Tuning a minibinder against a mycobacterial excisionase family protein

The target is an excisionase family DNA-binding protein from Mycobacteriaceae, or possibly one domain of it.

Target sequence: MGKKITVREVVNTYGIGERTVRRYIADGRLTAYRMGPRLIRLDAEQVEQELIGDPVRGSHDCSA

Starting minibinder, 90 residues: HIEAAERFVRSPGAVATVRAITRRLEALVPDSPALRKEARDTGNDAINLIRLIQGDREGEISRRQRRIKIRTYIAAFAYLRKKIRRHLAQ

Backbone model:
């Protein structure tokens, strides 16, 4: 379980637009946790895995 | 693979290449305004990243931060292509 982060923090870290983050949540590509009527948080480690995978053990180890 | 992508992003033809890729993806889904918009958004965001990296002469963006962003856009195009394939299979 990683640090809880905001949608804005995802935008800043990964360089994707807010509309893209929200689209990925709606698509189920990203997991978001609703903590109130307009309060959404994401898990920092889960976001990294869902967007790009684990760089240490990453998909390139399996992409043969 | 990521090393090749890092080299590509710094190349002088990178923006033009992303634009060409984006136009090809849009041409695959003429019947879907939503997928065409998603392709344009993905391409524009990738172009903005390329310009940011090429313009960062002072090194404000660390290599790790740069690699994270590059990997995100590689995966974003892969995800977009998958959505387009699913659409065409309908």

All structures here are computed rather than measured, so read every effect on binding as a prediction.

The first round tests Ile68Arg on the binder's fourth helix, where the isoleucine rests against the target's Tyr14. The predicted interface is about as good as that of the reference, meaning the best design so far, which for now remains the starting sequence. Arginine keeps the Tyr14 contact and adds a salt bridge to target Glu48, while binder Lys69 slips off target Gly15. The gain and loss may cancel.

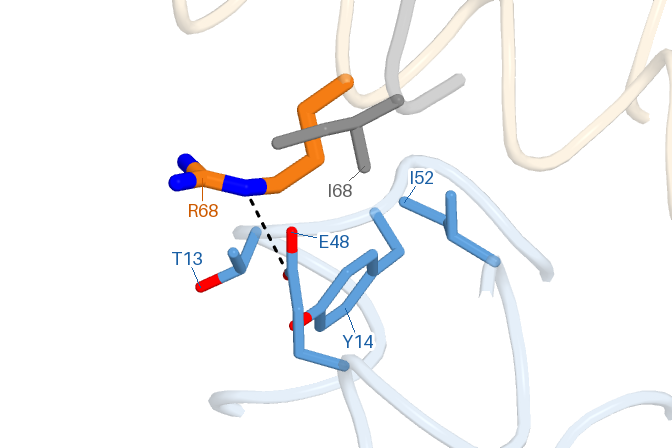
Ile68Arg beside target Thr13, Tyr14, Glu48 and Ile52, with the old side chain in gray, the new one in orange and target residues in blue. Here and below, any dashes link polar atoms that lie close in one sampled model; only those that persist from model to model count as bonds in the text.

Tyr79Glu, further along that helix, replaces a ring that lies against the target's Tyr24, Asp27 and Arg29 and hydrogen bonds to Asp27. In this variant, the modelled interaction is greatly weakened. No reliable bound arrangement emerges, but losing the ring and putting a negative charge near Asp27 are both plausible causes.

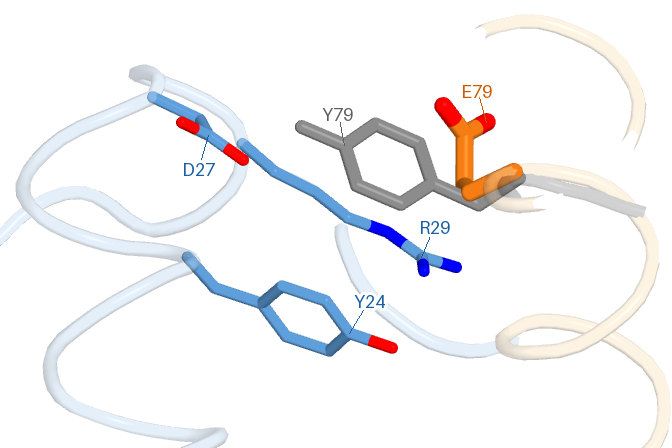
Tyr79Glu laid onto the reference pose, with target Tyr24, Asp27 and Arg29.

One turn on, Lys83Arg changes a lysine that forms a salt bridge with target Asp27. Per the model, this probably impairs recognition of the target. Arginine only grazes Asp27, and binder Tyr79 loses its hydrogen bond to the same residue. Since the charge is unchanged, its exact placement seems to matter.

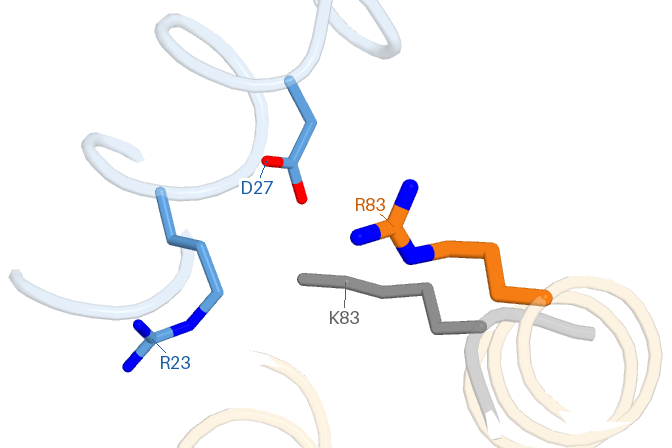
Lys83Arg with target Arg23 and Asp27.

On the binder's third helix, Asp41Thr replaces an aspartate that leans on target Arg19 and pairs with its charge. The binder bearing it is predicted to perform like the reference. Threonine still touches Arg19, and binder Lys69 gains packing against target Thr13, so the salt bridge appears dispensable in this setting.

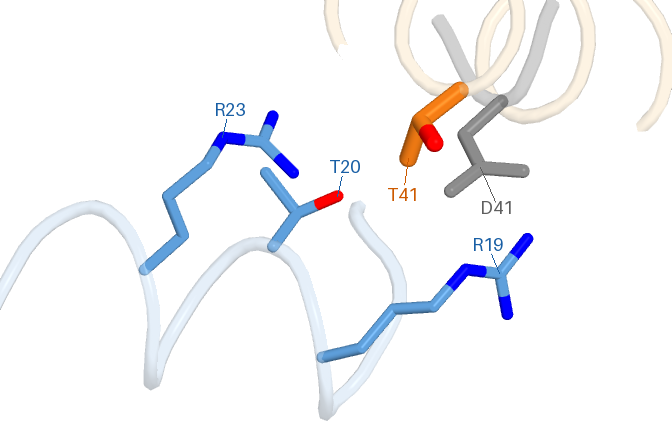
Asp41Thr with target Arg19, Thr20 and Arg23.

Glu38Lys reverses the charge of a third-helix residue that sits against target Arg23, close to the similarly negative Asp27. With this mutation, the binder is expected to hold the target far less firmly. There is no trustworthy pose to inspect. Possibly repulsion from Arg23 outweighs any attraction to Asp27.

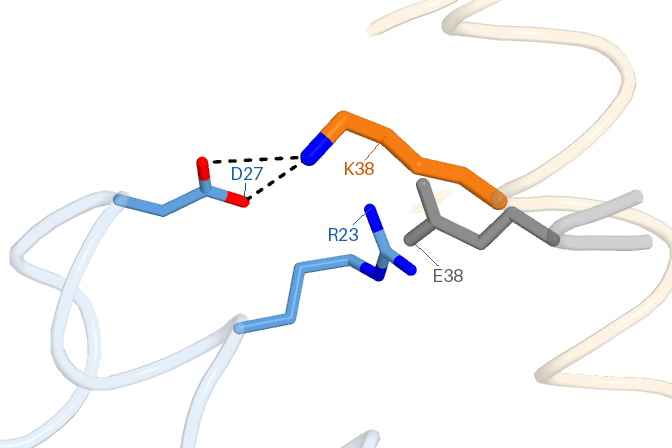
Glu38Lys with target Arg23 and Asp27.

Back on the fourth helix, Thr72Leu enlarges a side chain that touches target Tyr14. If we introduce it, we see much looser predicted binding. The complex settles into no dependable arrangement, which might mean that leucine is too bulky for the space threonine fills.

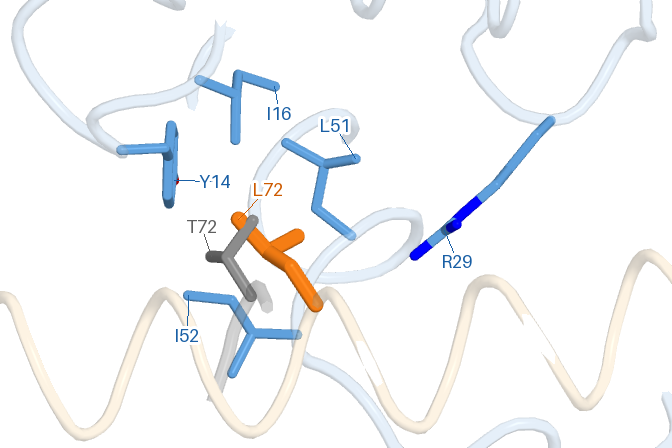
Thr72Leu with target Tyr14, Ile16, Arg29, Leu51 and Ile52.

Lys69Ser shortens a fourth-helix lysine that lies along the target's Tyr14 and Gly15 and hydrogen bonds to the backbone of Asn12 and Thr13. The computed interface is likely worse than that of the reference. Serine bonds to the Tyr14 backbone instead, and binder Thr72 picks up target Ile16. Apparently neither makes up for lysine's long reach.

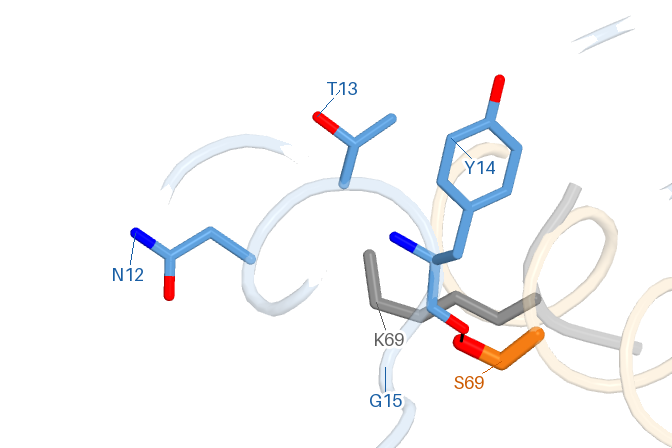
Lys69Ser with target Asn12, Thr13, Tyr14 and Gly15.

Lys37Ala trims a third-helix lysine whose positive charge sits near target Arg19. In this variant, the predicted interaction is strengthened. Alanine does no more than brush target Arg23, so the benefit probably comes from relieving repulsion between like charges. Lys37Ala is carried forward in the new reference.

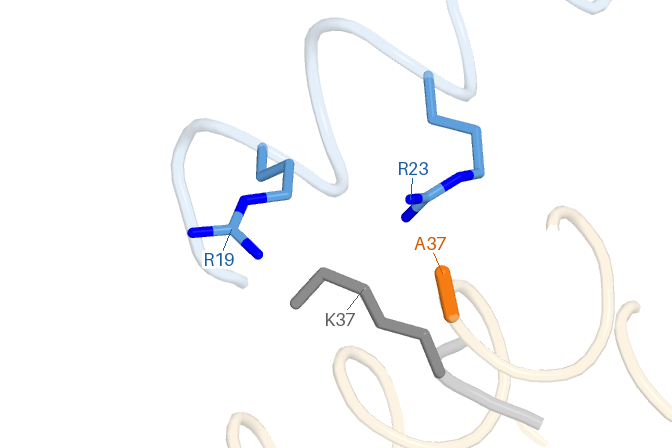
Lys37Ala with target Arg19 and Arg23.

The next round tries Tyr79Met. In the current reference, the tyrosine contacts the target's Tyr24 and Arg29 and hydrogen bonds to Asp27. The model suggests that methionine impairs recognition. Only the Arg29 contact survives, presumably because a flexible, nonpolar chain offers neither the ring's broad face nor its hydroxyl.

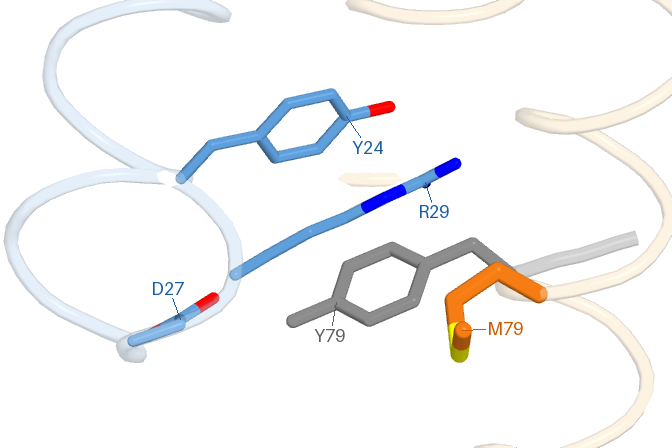
Tyr79Met with target Tyr24, Asp27 and Arg29.

Lys69Pro replaces the lysine that still touches target Tyr14 and bonds to the backbone of Asn12 and Thr13. The binder bearing it underperforms the reference in the prediction. Proline keeps the Tyr14 contact but cannot donate those hydrogen bonds. Elsewhere, binder Ile68 gains contact with target Thr13, and binder Arg71 loses a salt bridge to target Asp54. As with serine, the missing backbone bonds are a likely cause, and proline may also strain the helix.

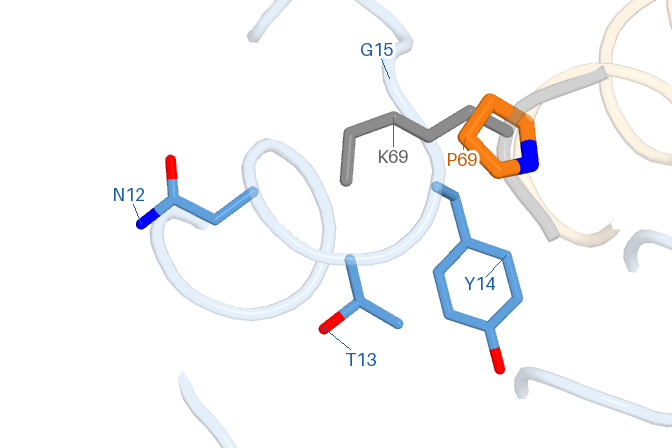
Lys69Pro with target Asn12, Thr13, Tyr14 and Gly15.

Thr72Leu now comes up on the Lys37Ala background, where the threonine again rests on target Tyr14. With leucine, the modelled binder holds the target much less firmly. It reaches the target's Tyr14, Ile16, Leu51 and Ile52, but binder Lys69 loses its bond to target Asn12, and binder Arg71 its bridge to target Asp54. The added bulk seems to win hydrophobic contact at the expense of nearby polar interactions.

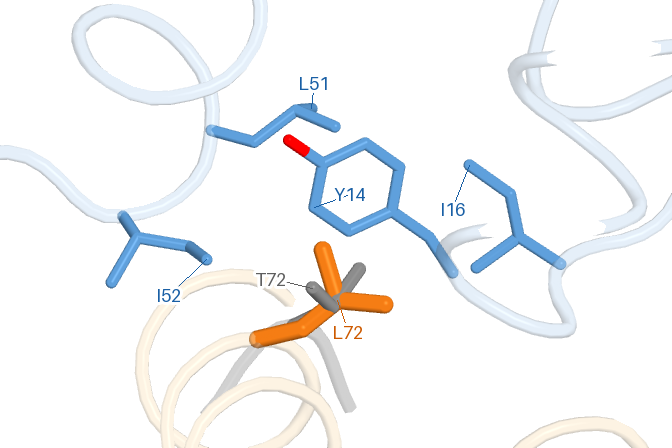
Thr72Leu with target Tyr14, Ile16, Leu51 and Ile52.

Tyr79Lys puts a positive charge in place of the ring that meets the target's Tyr24, Asp27 and Arg29. When we make this change, computed binding becomes far looser. The binder shifts on the target, lysine retains only Arg29, and the bridge from binder Arg71 to target Asp54 disappears. Loss of the tyrosine is again the likely problem, perhaps compounded by repulsion from Arg29.

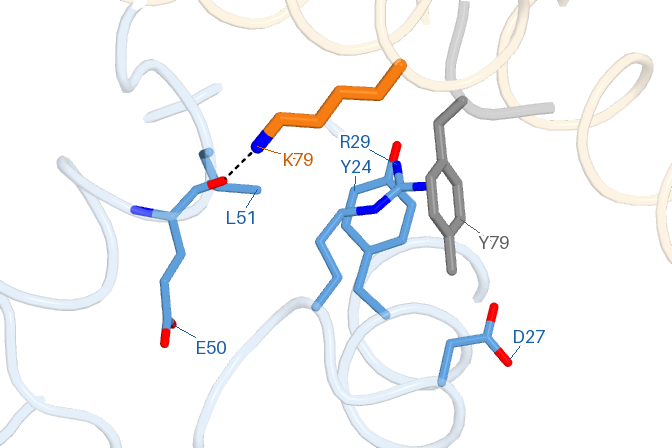
Tyr79Lys with target Tyr24, Asp27, Arg29, Glu50 and Leu51.

Asp45Glu lengthens a third-helix aspartate that touches target Ile16 and hydrogen bonds to Thr20 and the Gly17 backbone. The predicted interface is likely on a par with that of the reference. Glutamate makes the same contacts, suggesting that the site accepts a carboxylate at either length. The reference keeps aspartate.

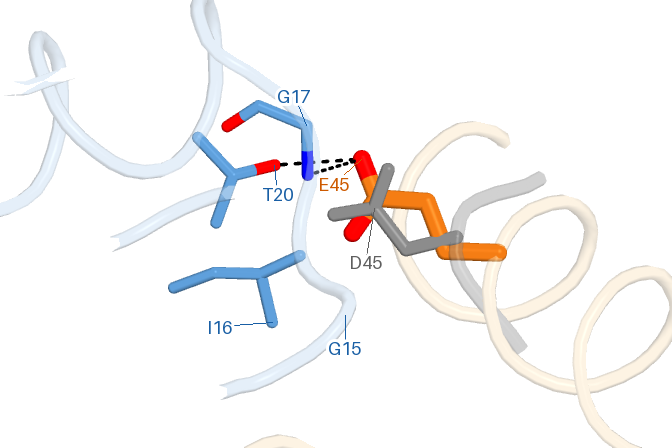
Asp45Glu with target Gly15, Ile16, Gly17 and Thr20.

Tyr73Asn changes a fourth-helix tyrosine that touched the target's Gly15 and Ile16 in the starting design but has no stable contact in the reference. In this variant, the modelled interaction grows stronger. Asparagine hydrogen bonds to the Gly15 backbone, and binder Thr72 gains packing against target Ile16 and Leu51. A compact polar side chain may let the helix sit more snugly against this target loop. The reference becomes Lys37Ala/Tyr73Asn.

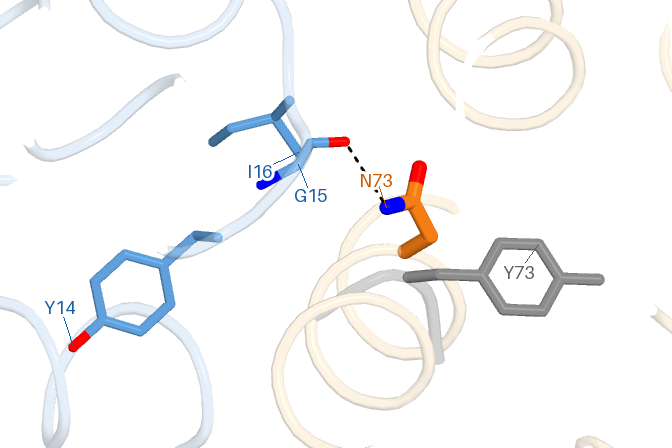
Tyr73Asn with target Tyr14, Gly15 and Ile16.

Arg36Gln neutralizes a third-helix arginine that makes no lasting contact with the target. Per the model, it probably leaves recognition intact, and it is not kept. Glutamine finds no partner either, while binder Thr72 loses touch with target Leu51. Unlike position 37, this site is probably too far from the target for its charge to matter much.

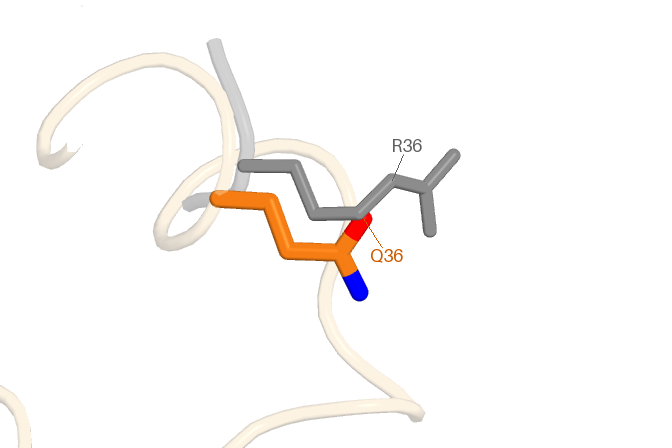
Arg36Gln, with no target residue near enough to draw.

Ala75Asp adds a charge on the fourth helix, where alanine just skims the target's Arg29 and Leu51. The binder bearing it is expected to match the reference, which stays unchanged. Aspartate skims the same residues without forming a salt bridge, so the position looks peripheral. Binder Tyr79 gains packing against target Asp27, while binder Thr72 loses target Leu51.

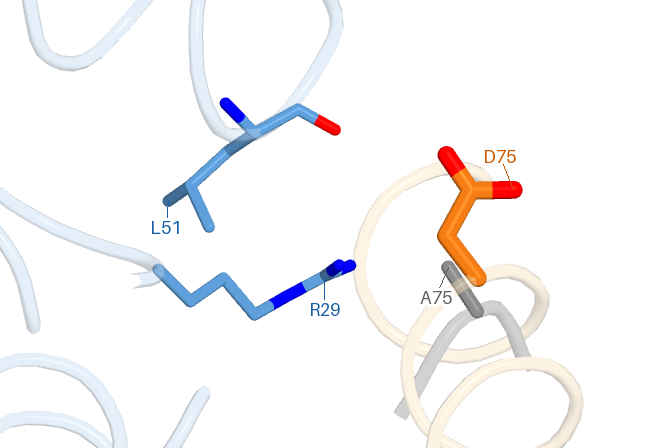
Ala75Asp with target Arg29 and Leu51.

Thr72Ile swaps in a larger, similarly branched side chain where threonine now nestles among the target's Tyr14, Ile16 and Leu51. With it, the binder is predicted to hold the target less firmly. Isoleucine trades target Ile16 for Ile52, and binder Lys69 comes away from target Gly15. Together with the leucine results, this suggests limited room at position 72.

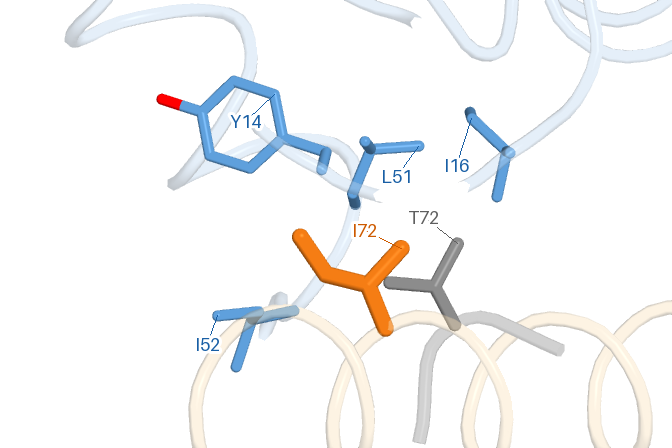
Thr72Ile with target Tyr14, Ile16, Leu51 and Ile52.

The best design of the series is Lys37Ala/Tyr73Asn, which ranks far above the start in predicted binding and has a confidently modelled interface.

Final sequence: HIEAAERFVRSPGAVATVRAITRRLEALVPDSPALRAEARDTGNDAINLIRLIQGDREGEISRRQRRIKIRTNIAAFAYLRKKIRRHLAQ

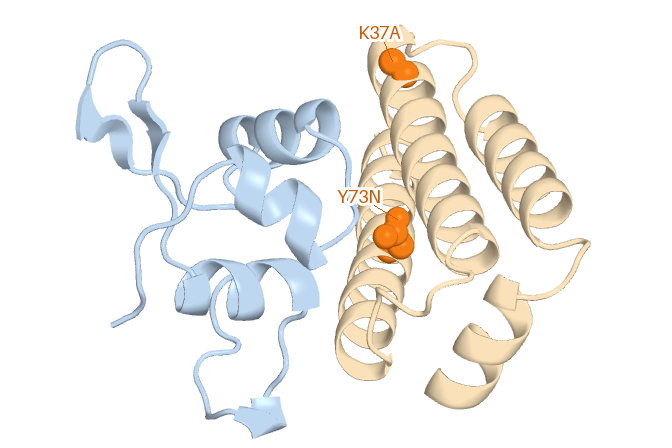
The final complex, with the target in pale blue, the binder in pale orange and the side chains changed by Lys37Ala/Tyr73Asn as orange spheres.

For this target, the predictions favor a binder whose fourth helix keeps a long hydrogen bond donor, Lys69, for the backbone of target Asn12 and Thr13, and a small residue, Thr72, for the hydrophobic patch around target Tyr14. Beside these, they favor a compact polar Asn73 for the target's Gly15 backbone. Further along, binder Tyr79 supplies a ring for target Tyr24 and Arg29, and joins binder Lys83 in engaging target Asp27.

On the third helix, which faces the target's Arg19 and Arg23, the predictions favor a small neutral residue at 37 and glutamate over lysine at 38, with either acidic residue at 45. Binder positions 36, 41, 68 and 75 tolerate the one substitution tried at each. The changes to avoid, by the same predictions, are positive charge at 37 or 38, extra bulk at 72, and replacement of Lys69, Tyr79 or Lys83, where even a swap as mild as Lys83Arg carries a cost.